The target is a nucleotidyltransferase family protein from a Deltaproteobacteria bacterium.

Target sequence: MSWISVLVLAAGKGQRAGLQKLLLPWRGKTIIEEVIETFLMTKVSEVVVVLGRDYEILRNILSKYPVKVVYNINYATGKASSIKKGLQVIDVRCEGILIAMGDMPLIDPELVNRMIDVFLEKRKIVVPVWEGKKGHPVLFPRAFQAELMKITGDEGGKGIVEKFHSSVFELVTDSPTILMDVDTFEDYERIIEYARSVGYFDK

Starting nanobody, numbered sequentially along the chain: QVQLVESGGGLVQAGGSLRLSCAASGSISSALIMGWYRQAPGKQRELVAAIIIGSIIVYADSVKGRFTLSRDNAKNTVYLQMNSLKPEDTAVYYCNVLRRNDYWGQGTQVTVSS

Structure prediction before any mutation:
Amino acid sequence: MSWISVLVLAAGKGQRAGLQKLLLPWRGKTIIEEVIETFLMTKVSEVVVVLGRDYEILRNILSKYPVKVVYNINYATGKASSIKKGLQVIDVRCEGILIAMGDMPLIDPELVNRMIDVFLEKRKIVVPVWEGKKGHPVLFPRAFQAELMKITGDEGGKGIVEKFHSSVFELVTDSPTILMDVDTFEDYERIIEYARSVGYFDK
Amino acid sequence: QVQLVESGGGLVQAGGSLRLSCAASGSISSALIMGWYRQAPGKQRELVAAIIIGSIIVYADSVKGRFTLSRDNAKNTVYLQMNSLKPEDTAVYYCNVLRRNDYWGQGTQVTVSS
């Protein structure tokens, strides 16, 4: 049985007074709850959520889910610190590390399962691609944990994907949702409008 | 344009109660998030309690079971009932309402003496 851990990056950035986007309403719950429920419906063996800004409130919302929550006190320094914090608590059995964003509520659990299936077959980095653009989440073989521990700033795994292109499998998708994150209220409005246009809320 | 006016702060002994009110100059029935933040001396502002989509209410662990957040849409007012107050609850409490824009009150001081 192969162990895949997902790191859900939900620590935020250093915008102290800005909107807590993860609390925005989504299908009667919050954006962060939608993201977590998506990964719990997939073949992942473990969900690790890296929190930072508004830790107590977000941890309380997530307490009803079977997830591991970790606090990154250094969240203001960028995404790399959150990835490194999550890597410290993944299960020792982990063979693949899925890096996901907490602000992407439209990620399809079927896409995630396809990424896992490709990884189990090819044992490569798996990156979803829509119209030539690489998106999220990204699956890294455990062997790349050392490279992930070296990243800095606000660039997640992108540099690794570029540096090790021969070890990357690009999984072509027909949906732009792998590029659709909520950073601003305008993003939230746009993503709600997109979801309506494709009948997402009619199910 | 929504203006928020907080009231109900003050000095109270440990174990006591206070009720904070946040009166809005416009309707809050369409707000996406309504809540209270607090900022203790030397600390960053933290979320204490929030109403999300009018029916989901969330609390920080440090206040859960002691504080109750509610609203009265007819009065355009958000309330924070604070019971069993502790010295560590001492802070400036800020009302926050999110519609299309993010609105903040001026803050009200809560001081809990031991």

All structures here are computed, and the binding outcomes drawn from them are predictions, not measurements.

What does Ile56Trp/Tyr59Met do in the binder's CDR2? Predicted affinity falls. In the parent, the best design so far, Ile56 rests against target Lys29, and Tyr59 makes a backbone hydrogen bond with target Asn60. The candidate cannot be placed reliably, so its contacts are unknown. A bulky indole may fit poorly beside Lys29, but either edit could be responsible.

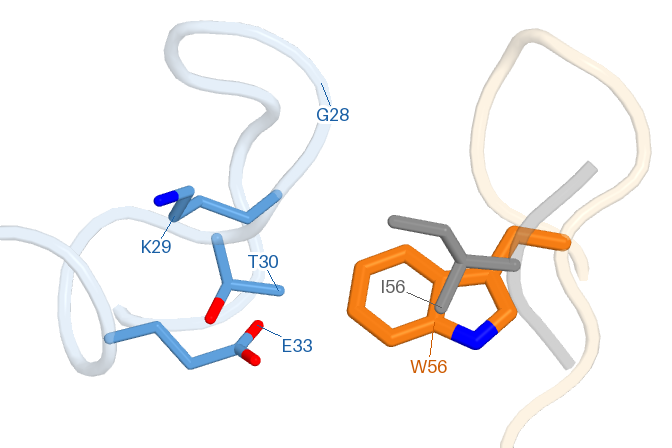
Ile56Trp near target Lys29 and Glu33, with the old side chain gray, the new one orange and target residues blue. Dashes in these pictures mark polar contacts in a single prediction; some don't hold up in repeat predictions, and the text doesn't count them.

How does Ile52Tyr/Val58Ile/Tyr59Leu compare with the starting design? It is less likely to bind, by the model. The parent's Ile52 lies against target Leu23, Pro25 and Thr30, while its Val58 meets Ile57 and Ile61 on a target helix. Both binder side chains grow and may crowd these largely nonpolar patches, though there is no dependable complex to confirm it.

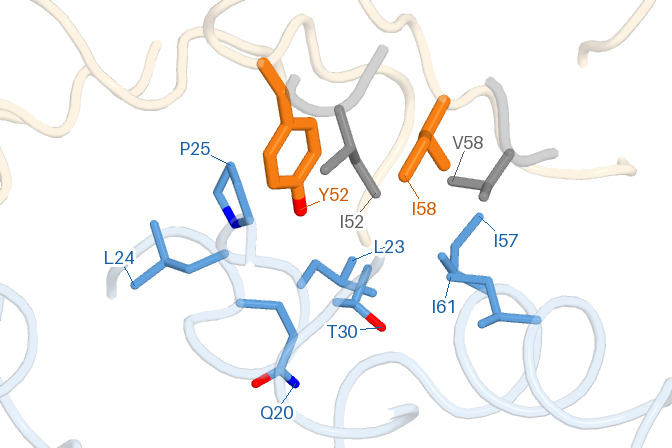
Ile52Tyr and Val58Ile with target Leu23, Pro25, Ile57 and Ile61.

What follows from Ile33Met/Leu98Ser/Arg100Leu, across CDR1 and CDR3? The set is predicted to be deleterious. Binder Ile33 and Leu98 originally touch target Leu23 and Leu19, respectively, and binder Arg100 leans on target Phe185 while forming a salt bridge with Glu189. The new arrangement is uncertain, but serine offers less nonpolar surface and leucine cannot pair with a charge, so both are plausible costs.

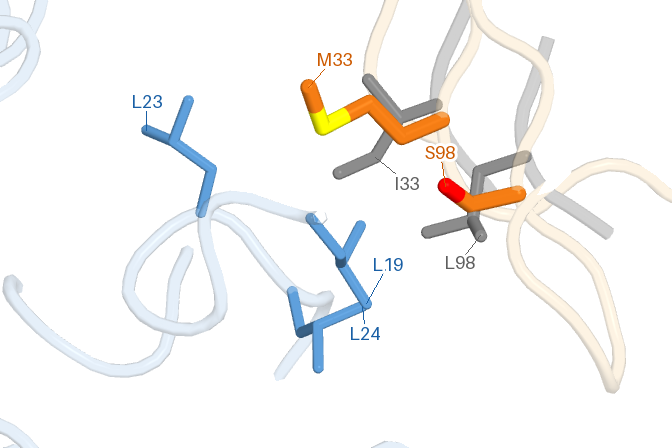
Ile33Met and Leu98Ser beside target Leu19, Leu23 and Leu24.

And if the edits are Ile52Leu/Tyr59Arg? This candidate is inferior by the score, and its placement is unresolved. Leucine preserves the hydrophobic character that binder Ile52 presents to target Leu23, and arginine could in principle keep the backbone bond to target Asn60. The old contacts therefore do not explain the result.

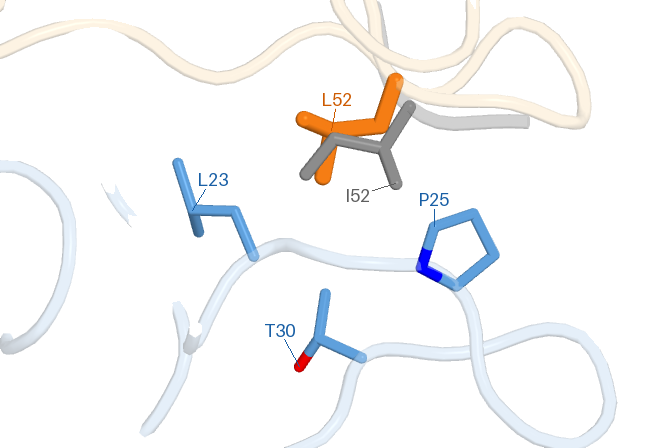
Ile52Leu with target Leu23, Pro25 and Thr30.

What is the effect of Leu32Asn/Ile52Thr/Ile53Val? It is predicted to be damaging. All three original binder residues gather around target Pro25, with Leu32 also reaching target Phe185. No trustworthy new contacts emerge. Making two of these side chains polar and shortening the third may leave the target's nonpolar rings poorly covered.

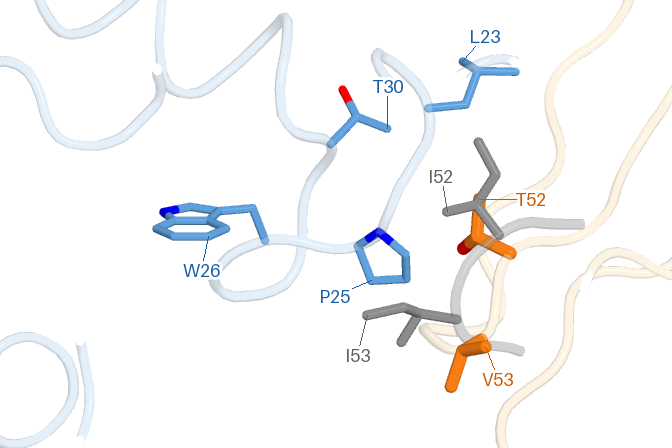
Ile53Val and Ile52Thr, overlaid on the parent's pose, near target Leu23, Pro25 and Thr30.

How does Leu32Lys/Asp102Glu fare? Predicted affinity drops, and the model settles on no clear binding mode. Binder Asp102 has no consistent partner in the parent, whereas Leu32 sits against target Pro25 and Phe185. A charge beside those rings could be unfavorable, although its effect cannot be separated from that of the longer acid.

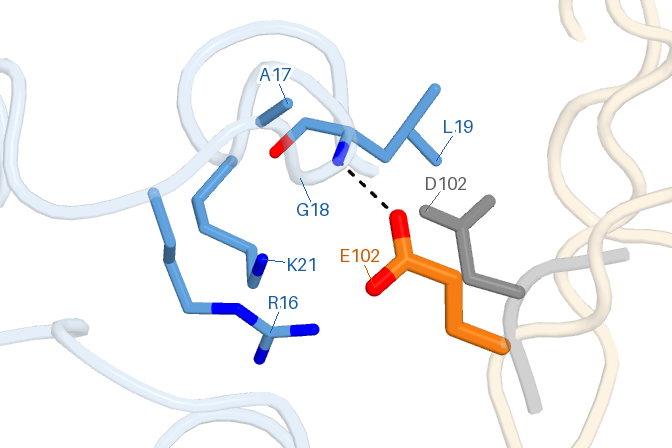
Asp102Glu near target Arg16, Gly18, Leu19 and Lys21.

What comes of Ile33Arg/Val58Ile/Tyr59Phe? By the model, binding becomes less likely. Arginine brings a charge to where binder Ile33 meets target Leu23, isoleucine adds bulk near target Ile57 and Ile61, and phenylalanine removes the hydroxyl of binder Tyr59. The charge seems a poor match for a leucine, but with the new geometry uncertain this remains an inference.

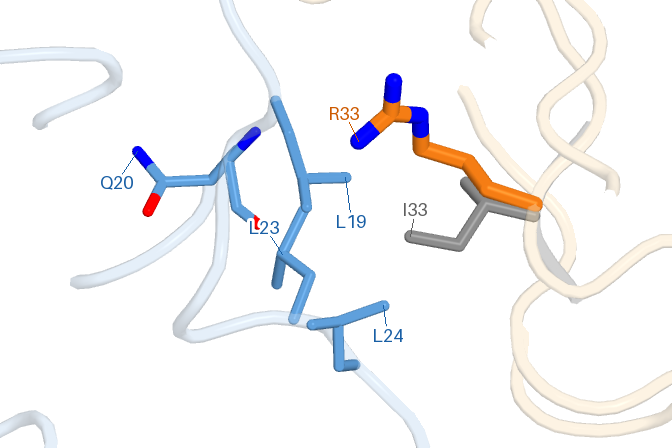
Ile33Arg, superimposed on the parent's pose, with target Leu19, Gln20, Leu23 and Leu24.

Where does Ile33Val/Arg99Phe/Arg100Phe leave the design? The combination is predicted to be deleterious, and yields no reliable complex. Valine shortens the binder side chain facing target Leu23. The parent's Arg99 only grazes target Phe185, but its Arg100 pairs with target Glu189. Phenylalanine cannot replace that salt bridge, which may contribute to the loss.

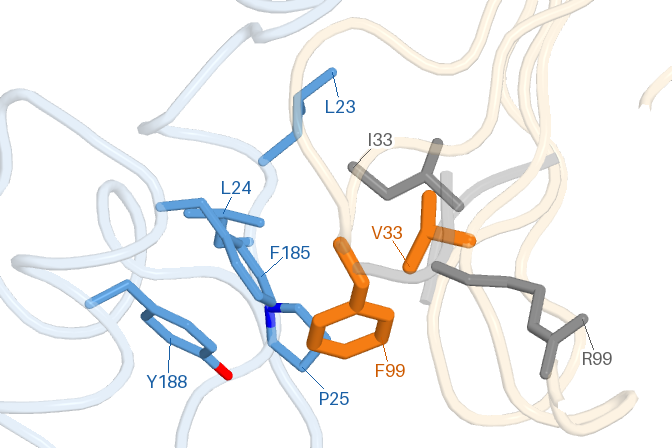
Ile33Val and Arg99Phe with target Leu23, Pro25, Phe185 and Tyr188.

What about Leu32Ala/Ile52Met? Predicted affinity declines, with the new contacts undetermined. Alanine probably cannot span target Pro25 and Phe185 as binder Leu32 does, and methionine puts a flexible chain in place of a branched one beside target Leu23. Both replacements are nonpolar, suggesting that size and shape matter here too.

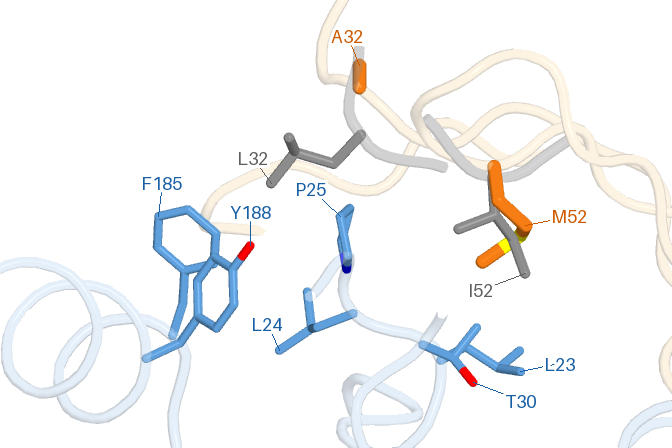
Ile52Met and Leu32Ala, laid over the parent's pose, near target Leu23, Pro25 and Phe185.

How does the model respond to Leu32Ile/Val58Thr/Asp102Leu? The candidate is inferior by the score, so the starting design remains the parent. Isoleucine shifts the branch point facing target Pro25 and Phe185, threonine brings a hydroxyl toward target Ile57 and Ile61, and leucine replaces an acid with no regular partner. Poorer nonpolar packing is possible, but the complex is too uncertain to show it.

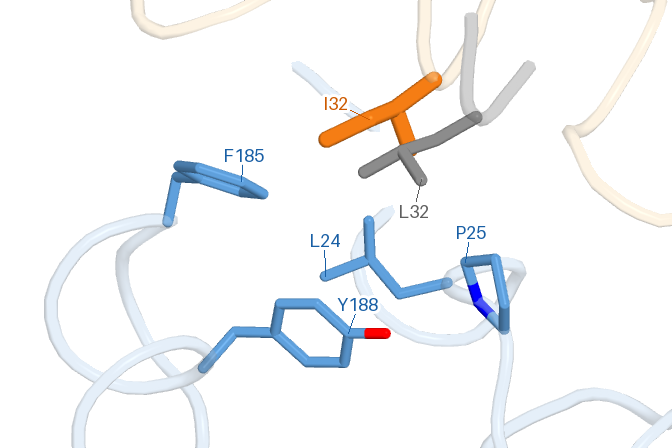
Leu32Ile beside target Pro25, Phe185 and Tyr188.

What happens with Ser30Gly/Ile56Arg? Predicted affinity rises sharply, and this candidate becomes the parent. Where binder Ile56 rested against target Lys29, Arg56 forms a salt bridge with Glu33 on a target helix, despite the like charge of target Lys64 nearby. Neighboring contacts shift as well: binder Ile53 now lies along target Gly28, Lys29 and Thr30, while binder Ile52 retains target Leu23.

The new charge pair and the altered loop packing plausibly account for the gain. Binder position 30 makes no lasting contact as serine or glycine, yet glycine could change how CDR1 bends, so neither edit can take sole credit.

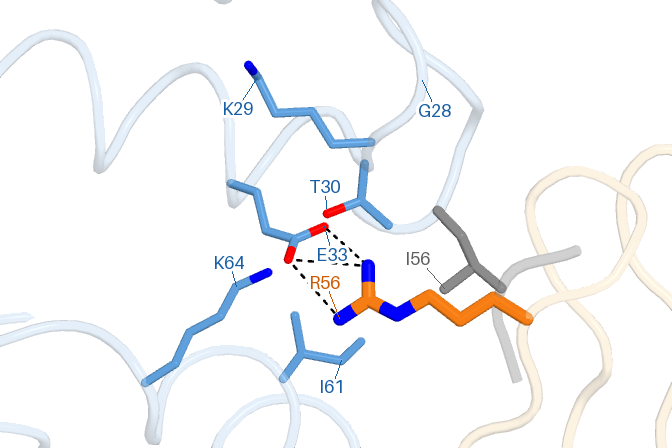
Ile56Arg with target Lys29, Glu33 and Lys64.

What does Ile52Trp alone do to this parent? It is predicted to be severely damaging. Binder Ile52 fits against target Leu23, and with tryptophan there the nanobody no longer finds a convincing position. This single edit isolates the cause, and the likely reason is that a large, rigid ring system cannot fit a space suited to a compact aliphatic chain.

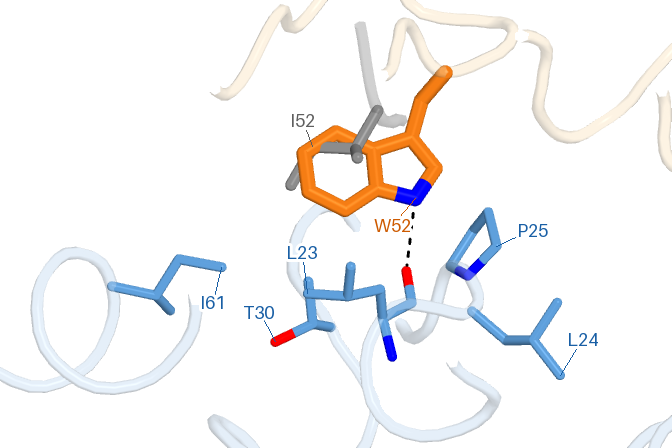
Ile52Trp among target Leu23, Pro25, Thr30 and Ile61.

How does Ile33Pro/Ile52Gln/Asp102Tyr compare? It is far less likely to bind, by the model, and its contacts cannot be assigned. Both of the replaced isoleucines touch target Leu23 in the parent. Proline may distort the backbone at one, and glutamine introduces a polar amide at the other. Tyrosine also adds bulk where binder Asp102 now just brushes target Gly18 and Leu19. Any of these could contribute.

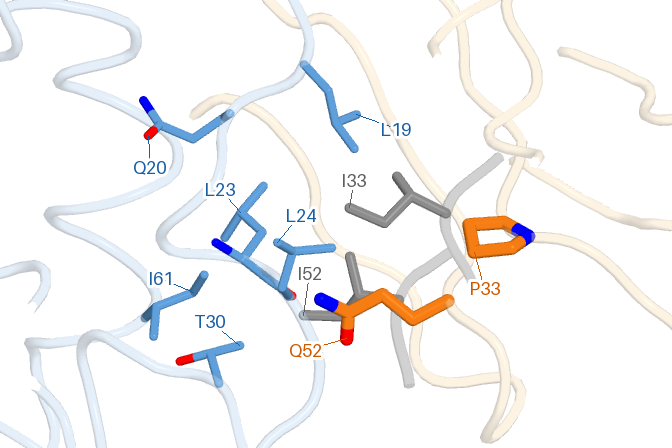
Ile52Gln and Ile33Pro, overlaid on the parent's pose, with target Leu19, Leu23 and Thr30.

What does Arg99Met bring on its own? The edit is predicted to be beneficial and is carried forward. This CDR3 residue only skims target Phe185, whether as arginine or as methionine, so the contacts leave the gain unexplained. Unlike the earlier candidate containing Arg99Phe, this one keeps binder Arg100, the partner of target Glu189.

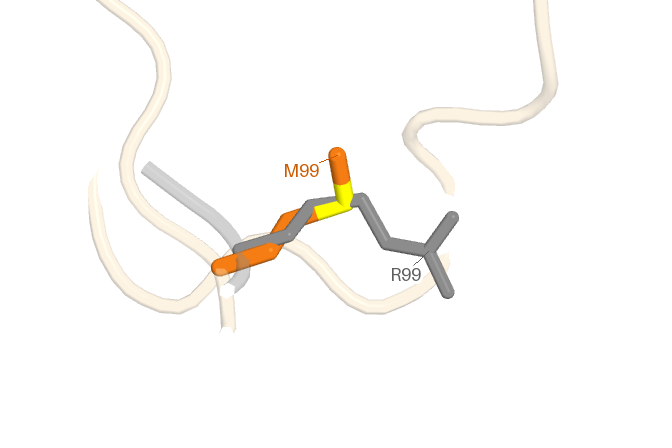
Arg99Met, with no target residue near enough to be drawn.

What results from Met34Ile/Ile52Leu/Ile53Val? The set is predicted to be advantageous, and all three edits are kept. Binder Leu52 holds the contact with target Leu23. Binder Val53 still touches target Gly28 and Lys29 but exchanges Thr30 for Pro25, while binder position 34 has no stable contact before or after. Small aliphatic adjustments may seat CDR2 better on this target loop, although no edit is isolated. Ile52Leu also appeared in an inferior candidate, with Tyr59Arg and a different parent, so a combination's outcome need not apply to each of its members.

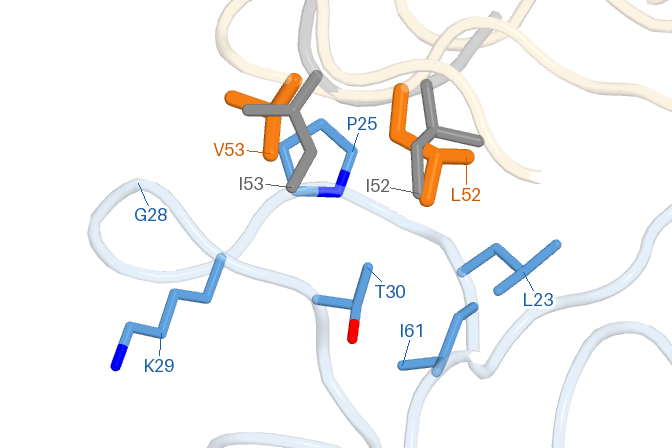
Ile53Val and Ile52Leu with target Leu23, Pro25, Gly28 and Lys29.

The best design overall carries Ser30Gly/Met34Ile/Ile52Leu/Ile53Val/Ile56Arg/Arg99Met. Its predicted affinity is far above that of the start, and its interface is modeled with confidence.

Final sequence: QVQLVESGGGLVQAGGSLRLSCAASGSISGALIIGWYRQAPGKQRELVAAILVGSRIVYADSVKGRFTLSRDNAKNTVYLQMNSLKPEDTAVYYCNVLMRNDYWGQGTQVTVSS

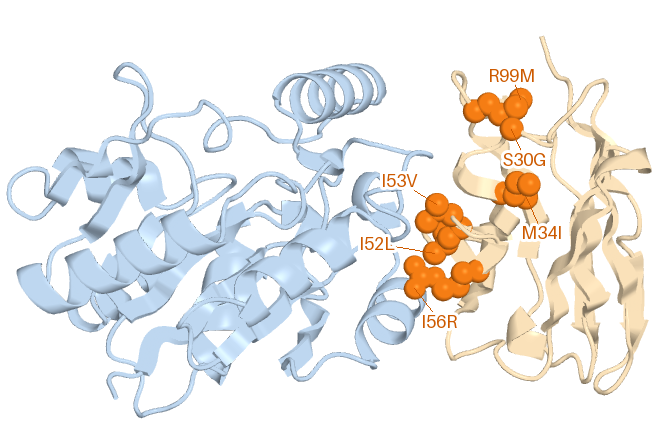
The whole final complex, with the target pale blue, the binder pale orange and side chains that differ from the start as orange spheres.

Against this target, the predictions favor a center of compact aliphatic side chains. Binder Leu32 covers target Pro25 and Phe185, binder Ile33 and Leu52 share target Leu23, and binder Val53 follows the target loop at Pro25, Gly28 and Lys29. Binder Leu98 meets target Leu19, while binder Val58 and framework Leu47 lie against the target helix at Ile57.

Around that center, they favor complementary charges: binder Arg56 with target Glu33, binder Arg100 with target Glu189, and binder Asp61 with target Arg59. At binder position 99, methionine is preferred to arginine. Binder Tyr59, with its backbone bond to target Asn60, seems worth keeping, although it was only ever replaced alongside other edits.

The clearest thing to avoid is tryptophan at binder position 52. With less certainty, because the edits came in groups, the predictions also disfavor polar or charged side chains at binder positions 32, 33, 52, 58 and 98, and the loss of the positive charge at 100.